Researcher: The target is quinol monooxygenase YgiN from Actinomycetota.
Target sequence: MHVMIRSKVGAEHVERSLELLREVYAELDRVRPERLRYASYQLDDKVTFVAFAEMDGPEVLRPLEAFQRYRAALDEFCEDPPELTMLDEVGSYGFR
Starting nanobody, residues numbered sequentially along the chain: EVQLVESGGGLVQAGGSLGLSCSASGLTVSDNDMGWYRQAPGKQREFVARILYNGTTYYADTVKGRFTISRDNAKNTVYLQMNSLKPEDTAVYYCSSSLFGVPRYWGQGTLVTVSS

Here is the predicted structure of the unmutated complex.
């Protein structure tokens, strides 16, 4: 499955959000889950974050403690709930 | 197809209690992260409570100590017990099922009105 996740955090929470995201990627580097592609981007407004994920199902991310801490923090940091969009991949090129 | 149907909303006096239910079909509540959100008129939908597949619970600060999320896996149902209700708890309450901690499926909502 391919998903896009969009989160907008309060400006006072941006630095903590980045810290938590760095912990997520440190955990991913250690665990190296199979069949996962995951990328996170901060938009130039600084408060909006977009993530793209490709995986077989949500169970890949569920046991990751840093990911769960990040998602729990977003309940406090976001004014609106994060938005999830299902995607169909049309193509990709030079992605790194 | 996933369907979430909330029930139990109504009018209640401040200080009172009300229990909400969310019946699920098309998914198993014990295999999913389930939650409650609410939306007051003219406001954005806000987080209330979440219960993860492993039973861990989270609450918004505004409801901690007053609200309890639970589930009955045999009935495939999620509950929100609301105690010590305040007029600011007045809202439409939505059940949700989350993917990656992000709400994907929503019910149609049930109205809770707390009179002063």
């Amino acid at each position: 499955m391919h998903v896009m996740i969009r989160s907008k955090v309060g400006a006072e929470h941006v630095e903590r959000s980045l810290e938590l995201l760095r912990e997520v990627y440190a955990e991913l580097d250690r665990v190296r889950p199979e069949r996962l592609r995951y990328a996170s981007y901060q938009l130039d407004d600084k408060v909006t974050f977009v993530a793209f994920a490709e995986m077989d199902g949500p169970e890949v991310l569920r046991p990751l403690e840093a990911f769960q801490r990040y998602r729990a923090a977003l309940d406090e940091f976001c004014e609106d709930p994060p938005e999830l969009t299902m995607l169909d991949e049309v193509g990709s090129y030079g992605f790194r | 197809e996933v369907q979430l149907v909330e029930s139990g909303g109504g009018l209640v006096q401040a200080g009172g209690s009300l229990g909400l239910s969310c019946s699920a079909s098309g998914l198993t509540v014990s295999d999913n992260d389930m939650g409650w959100y609410r939306q007051a008129p003219g406001k954005q939908r806000e987080f209330v409570a979440r219960i993860l597949y492993n039973g861990t619970t989270y609450y918004a600060d505004t409801v901690k100590g007053r609200f309890t999320i639970s589930r009955d896996n045999a009935k495939n149902t999620v509950y929100l017990q609301m105690n010590s209700l305040k007029p600011e708890d007045t809202a439409v309450y939505y059940c949700s099922s989350s993917l990656f901690g992000v709400p994907r499926y929503w019910g149609q909502g049930t109205l809770v009105t707390v009179s002063s």
The structures and the effects on binding are all model predictions, so experiments might show something different.

Researcher: The first mutant puts tyrosine in place of Arg50 and lysine in place of Tyr58, both in CDR2. Arg50 forms a salt bridge with the target's Asp75, and Tyr58 packs against its Ala72. What happens?

Modeller: The pair is predicted to be deleterious, so the starting design stays the best. The mutant's placement is too uncertain to read new contacts. A likely factor is that tyrosine has no positive charge to offer Asp75.

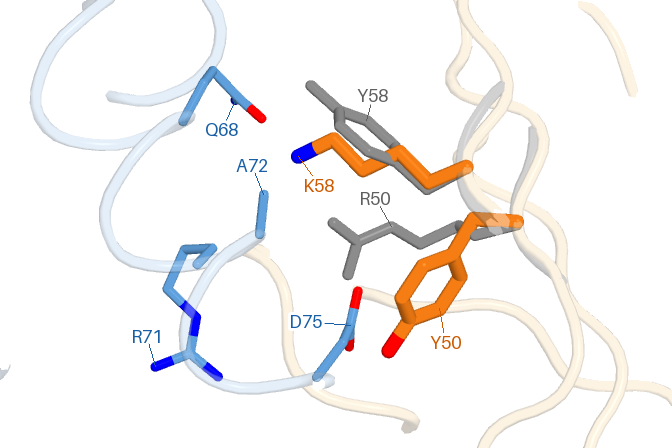
Tyrosine in place of Arg50 and lysine in place of Tyr58, laid onto the earlier pose, with old side chains gray, new ones orange and the target's Gln68, Arg71, Ala72 and Asp75 blue. The close-ups each come from a single predicted structure, whose polar contacts are dashed; the discussion ignores those that don't recur across predictions.

Researcher: Next, glycine in place of Ser30 in CDR1, with arginine in place of Tyr58. Ser30 has no steady contact with the target; Tyr58 still lies against Ala72.

Modeller: This mutant is predicted to be beneficial, and both mutations carry forward. Gly30 touches nothing steadily, and Arg58 packs on the same Ala72, so the listed contacts don't explain the gain or divide the credit.

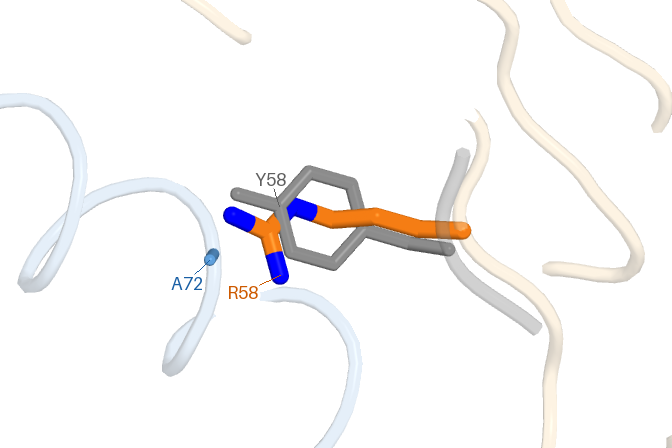
Arginine in place of Tyr58, beside the target's Ala72.

Researcher: From there, take glutamate in place of Tyr53, arginine in place of Val102 and phenylalanine in place of Pro103. Tyr53, in CDR2, packs on the target's Arg62. In CDR3, Val102 packs on Ile5, Pro82, Glu83 and Leu84, while Pro103 only grazes Pro81, Pro82 and Leu84.

Modeller: Strongly deleterious, by prediction; the best design so far is unchanged. No trustworthy pose emerges. Arginine's charge probably suits the largely nonpolar surroundings of Val102 poorly, though three mutations came together.

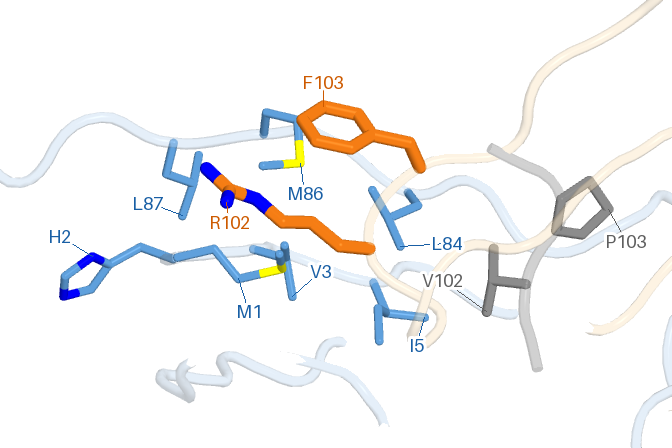
Arginine in place of Val102 and phenylalanine in place of Pro103, laid onto the earlier pose, near the target's Met1, His2, Val3, Ile5, Leu84, Met86 and Leu87.

Researcher: What about tyrosine in place of Arg58, undoing that mutation, plus aspartate in place of Leu99? Arg58 packs on Ala72, and Leu99, in CDR3, packs on the target's Pro58 and Leu84.

Modeller: The prediction is strongly deleterious, so Arg58 and Leu99 stay. Tyr58 keeps Ala72, but Asp99 loses Pro58 and hardly meets Leu84. Elsewhere, the binder's Asp33 gains a salt bridge with Arg62, which doesn't rescue the mutant. A charged aspartate is probably a poor match for a nonpolar patch.

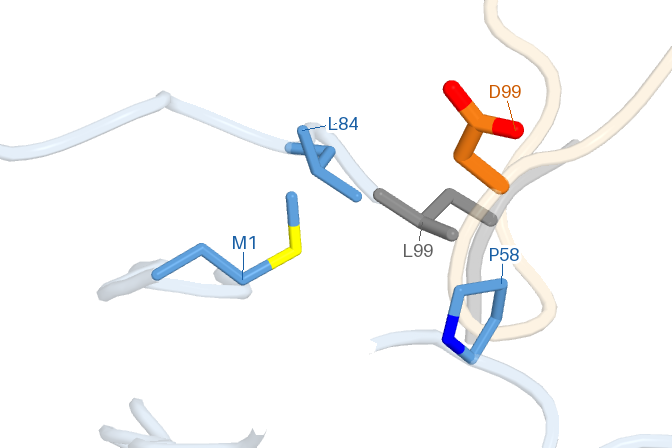
Aspartate in place of Leu99, with the target's Met1, Pro58 and Leu84.

Researcher: Then a milder mutation at that position: valine in place of Leu99, joined by tryptophan in place of Pro103. Leu99 covers Pro58 and Leu84; Pro103 has only light contact with Pro81, Pro82 and Leu84.

Modeller: It is also predicted to be strongly deleterious, and neither mutation is kept. The new contacts can't be resolved. Valine is smaller than leucine and may fill the space less well, but the bulky Trp103 could equally be to blame.

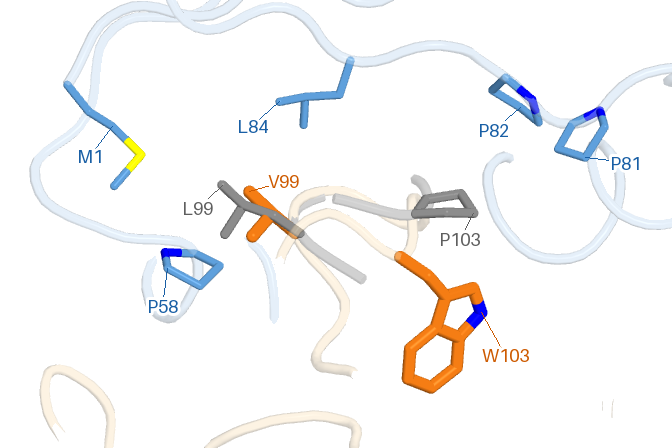
Valine in place of Leu99 and tryptophan in place of Pro103, near the target's Met1, Pro58, Pro81, Pro82 and Leu84.

Researcher: Now arginine in place of Tyr53 and tyrosine in place of Phe100. Tyr53 sits on Arg62. Phe100, in CDR3, packs on the target's Met1, Val3, Met55, Leu61 and Leu84.

Modeller: Strongly deleterious again, as predicted, with the best design so far retained. The model doesn't settle on a pose. Arg53 would bring a second positive charge towards Arg62, a plausible source of repulsion; the effect of Tyr100 can't be separated.

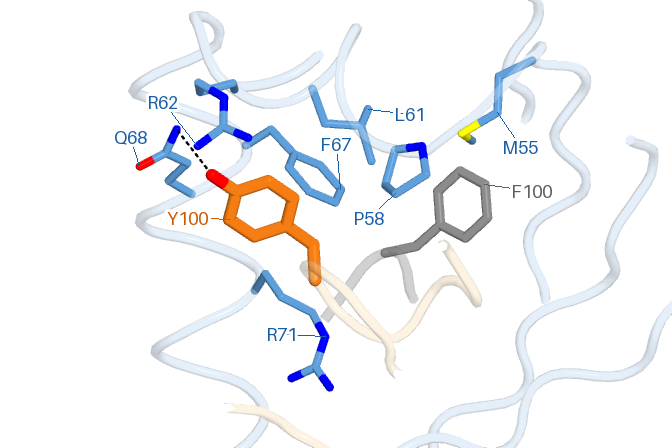
Tyrosine in place of Phe100, with the target's Met55, Pro58, Leu61, Arg62, Phe67, Gln68 and Arg71.

Researcher: Another aromatic at that position: tryptophan in place of Phe100, with leucine in place of Gly101. Phe100 has the same nonpolar neighbours, and the backbone of Gly101 hydrogen-bonds to the target's Arg71.

Modeller: This mutant is predicted to be strongly deleterious and is set aside. Its contacts remain unclear. Both new side chains are larger than the old ones, so crowding is a reasonable guess.

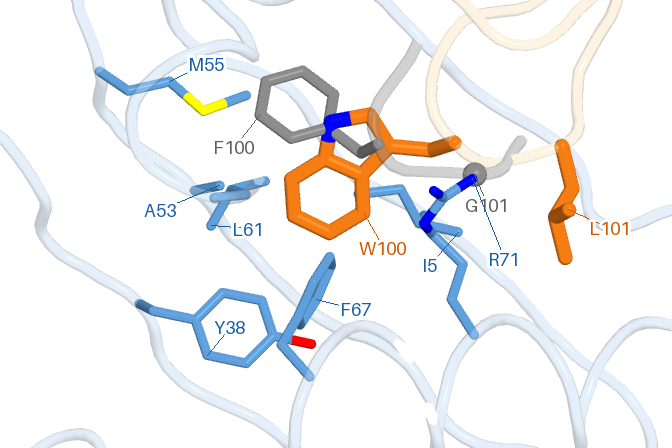
Tryptophan in place of Phe100 and leucine in place of Gly101, near the target's Ile5, Tyr38, Ala53, Met55, Leu61, Phe67 and Arg71.

Researcher: Consider tryptophan in place of Leu99 and threonine in place of Val102. Leu99 packs on Pro58 and Leu84; Val102 packs on Ile5, Pro82, Glu83 and Leu84.

Modeller: The outcome is predicted to be strongly deleterious, and Leu99 and Val102 remain. With no dependable pose, the contacts can't say why. Threonine is more polar than valine, which may weaken nonpolar packing, but Trp99 changed too.

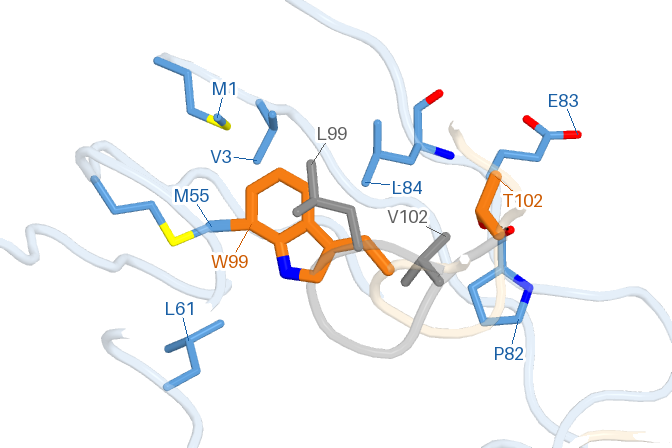
Threonine in place of Val102 and tryptophan in place of Leu99, near the target's Met1, Val3, Met55, Leu61, Pro82, Glu83 and Leu84.

Researcher: Next, arginine in place of Asp31 and serine in place of Arg50. Asp31, in CDR1, hydrogen-bonds to Arg62 through its backbone. Arg50 pairs with Asp75, though it also lies close to the like-charged Arg71.

Modeller: Strongly deleterious, the model predicts, so both original residues stay. The new arrangement is unresolved. Serine can't replace the charge pairing with Asp75, a likely cost even if it relieves the tension with Arg71.

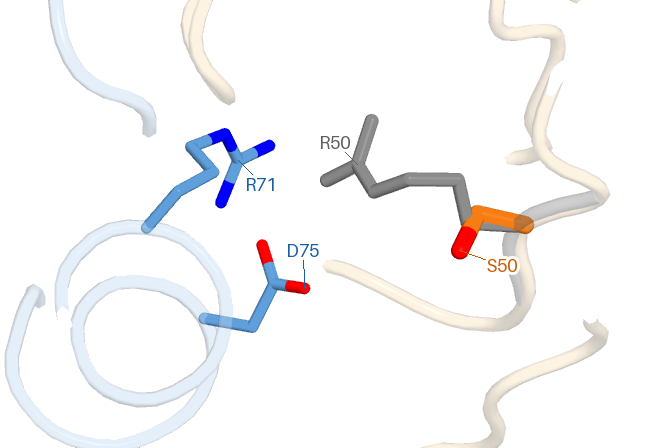
Serine in place of Arg50, laid onto the earlier pose, with the target's Arg71 and Asp75.

Researcher: Now three mutations: aspartate in place of Asn54, asparagine in place of Phe100 and glutamine in place of Arg104. Asn54, in CDR2, has no steady contact. Phe100 packs on Met1, Val3, Met55, Leu61 and Leu84, and Arg104, in CDR3, packs on the target's Met86.

Modeller: This mutant is predicted to be strongly beneficial, and all three mutations carry forward. The side chain of Asn100 hydrogen-bonds to the backbone of Pro58 and packs on Pro58, Leu61 and Phe67. Asp54 still has no steady contact, and Gln104 only skims Leu84 and Met86. The new polar contact at position 100 may help, but no mutant isolates it.

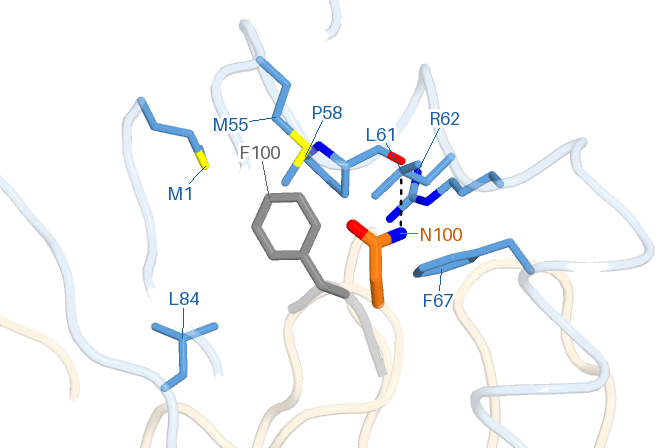
Asparagine in place of Phe100, with the target's Met1, Met55, Pro58, Leu61, Arg62, Phe67 and Leu84.

Researcher: On this new background, try glutamate in place of Tyr53, tryptophan in place of Leu99 and phenylalanine in place of Val102. Tyr53 packs on Arg62, Leu99 on Pro58 and Leu84, and Val102 now on Ile5, Arg71, Pro82 and Leu84.

Modeller: They are predicted to be strongly deleterious together, and none is kept. The binder shifts to a different pose. Glu53 has no steady contact, while Trp99 reaches Pro58, Leu61, Arg62, Phe67 and Gln68, and Phe102 spreads over Ile5, Met55, Pro58, Leu61, Phe67 and Leu84. The added bulk may not fit the earlier pose; more contacts clearly don't guarantee a better prediction.

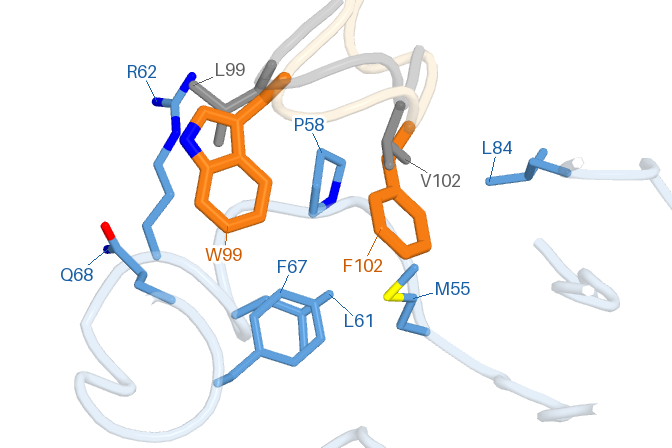
Phenylalanine in place of Val102 and tryptophan in place of Leu99, with the old binder laid onto the new pose, near the target's Met55, Pro58, Leu61, Arg62, Phe67, Gln68 and Leu84.

Researcher: What of lysine in place of Arg50, histidine in place of Arg58 and isoleucine in place of Leu99? Arg50 pairs with Asp75. Arg58 now does so too, packs on Ala72 and hydrogen-bonds to its backbone. Leu99 packs on Pro58 and Leu84.

Modeller: The trio is predicted to be strongly deleterious, leaving the best design so far intact. The pose is unreliable. Lysine keeps a positive charge and isoleucine stays nonpolar, so neither broad property explains the loss.

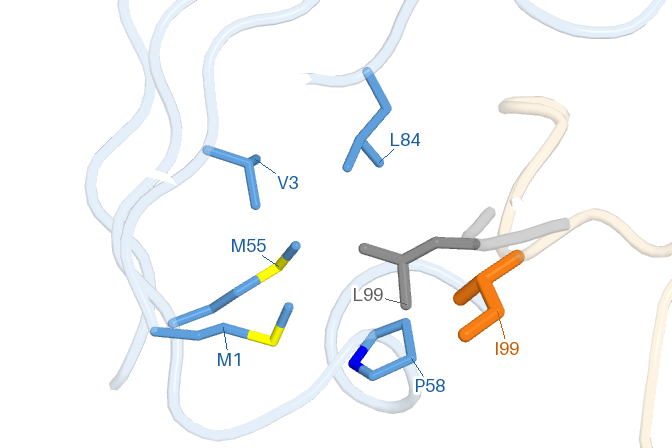
Isoleucine in place of Leu99, with the target's Met1, Val3, Met55, Pro58 and Leu84.

Researcher: Then tyrosine in place of Asp31, phenylalanine back in place of Asn100 and tyrosine in place of Val102. The Asp31 backbone bonds to Arg62, Asn100 bonds to the backbone of Pro58, and Val102 packs on Ile5, Arg71, Pro82 and Leu84.

Modeller: Strongly deleterious is the prediction, and Asn100 stays. Tyr31 scarcely meets Arg62. Phe100 regains broad packing, on Met1, Val3, Met55, Gly57, Pro58, Leu61 and Leu84, and Tyr102 keeps its predecessor's contacts and adds Leu74. Phenylalanine's side chain can't form the hydrogen bond of Asn100, one possible cost among three mutations.

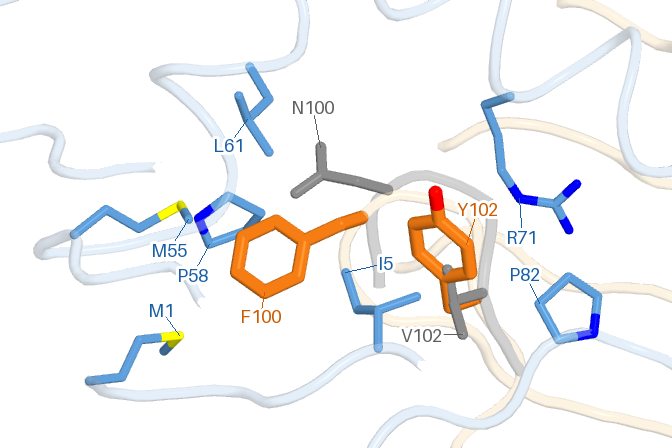
Phenylalanine in place of Asn100 and tyrosine in place of Val102, near the target's Met1, Ile5, Met55, Pro58, Leu61, Arg71 and Pro82.

Researcher: Now smaller residues: serine in place of Asp31, alanine in place of Leu99 and serine in place of Val102. The old contacts are the Arg62 hydrogen bond, the packing on Pro58 and Leu84, and the packing on Ile5, Arg71, Pro82 and Leu84.

Modeller: Once more the mutant is predicted to be strongly deleterious, and nothing carries forward. Its contacts are indeterminate. Alanine and serine offer less nonpolar surface in CDR3, probably weakening the packing.

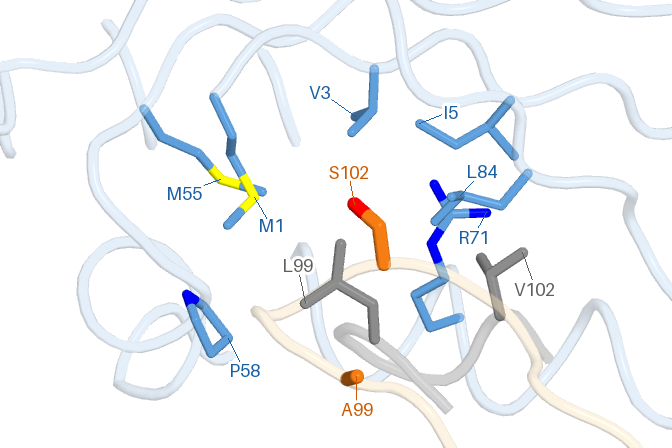
Serine in place of Val102 and alanine in place of Leu99, laid onto the earlier pose, near the target's Met1, Val3, Ile5, Met55, Pro58, Arg71 and Leu84.

Researcher: Next, phenylalanine in place of Arg50, serine in place of Val102 and serine in place of Pro103. Arg50 pairs with Asp75, Val102 packs as before, and Pro103 just brushes Pro81, Pro82 and Leu84.

Modeller: These mutations are predicted to be strongly deleterious as a set, so all three old residues remain. No clear pose is available. Phe50 lacks the charge to pair with Asp75, a likely contributor.

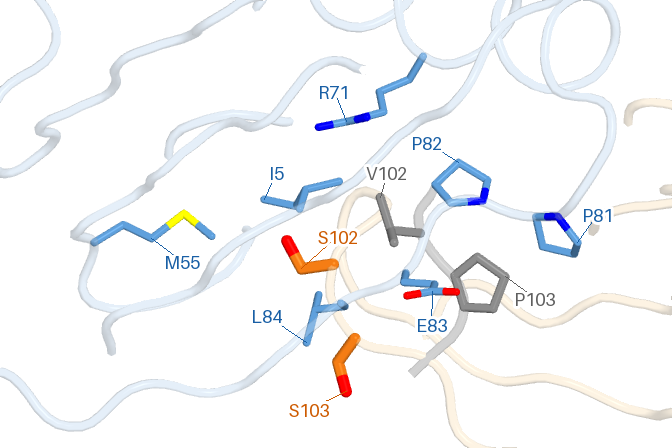
Serine in place of Val102 and serine in place of Pro103, laid onto the earlier pose, near the target's Ile5, Met55, Arg71, Pro81, Pro82, Glu83 and Leu84.

Researcher: And glutamate in place of Tyr53 with isoleucine in place of Val102? Tyr53 packs on Arg62; Val102 packs on Ile5, Arg71, Pro82 and Leu84.

Modeller: The pair is predicted to be strongly deleterious and is not adopted. The pose changes: Glu53 has no steady contact, and Ile102 packs on Met55, Pro58 and Leu84. Isoleucine is nonpolar like valine, so polarity at that position doesn't explain the result.

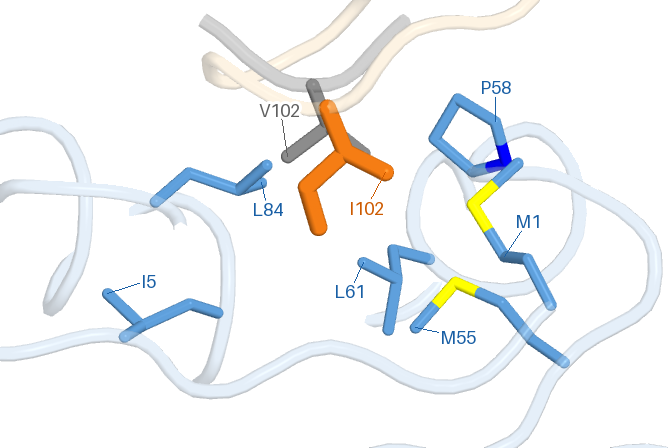
Isoleucine in place of Val102, with the old binder laid onto the new pose, near the target's Met1, Ile5, Met55, Pro58, Leu61 and Leu84.

Researcher: Which design finishes best?

Modeller: The one with glycine at 30, aspartate at 54, arginine at 58, asparagine at 100 and glutamine at 104. It is predicted to be far better than the start, with moderate confidence in its interface.
Final sequence: EVQLVESGGGLVQAGGSLGLSCSASGLTVGDNDMGWYRQAPGKQREFVARILYDGTTRYADTVKGRFTISRDNAKNTVYLQMNSLKPEDTAVYYCSSSLNGVPQYWGQGTLVTVSS

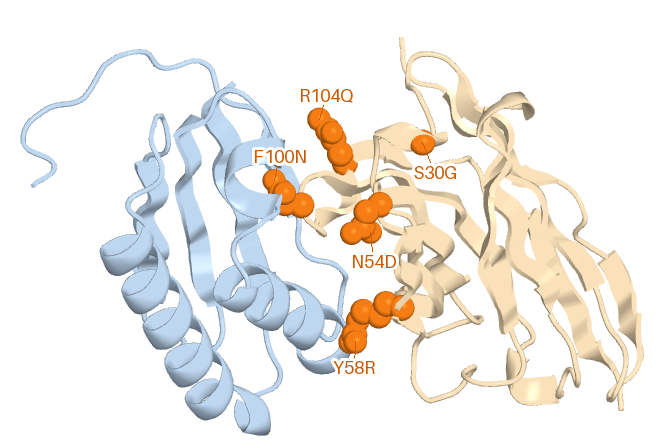
The whole final complex, with the target pale blue, the binder pale orange and the side chains that differ from the start shown as orange spheres.

Researcher: What does this target want from a binder?

Modeller: The predictions favor positive side chains facing Asp75: Arg50 and Arg58 both pair with it in the final design. Lysine at either position appears only in losing combinations, so charge alone may not suffice. In CDR3, they favor keeping Leu99 against Pro58 and Leu84, and Val102 against Ile5, Arg71, Pro82 and Leu84. Every replacement tried at these two positions loses, whether polar, smaller, bulkier or similar, but always alongside other mutations.

At position 100, a compact polar asparagine that bonds to the backbone of Pro58 belongs to the best design, while the aromatic replacements sit in losing ones. Tyr53 against Arg62 and the backbone bond from Asp31 to Arg62 also look worth keeping. The predictions advise against charge in the nonpolar CDR3 contacts, against giving up the pairing with Asp75, and against adding bulk merely to gain contacts. These remain cautious lessons, since no mutation was tested alone.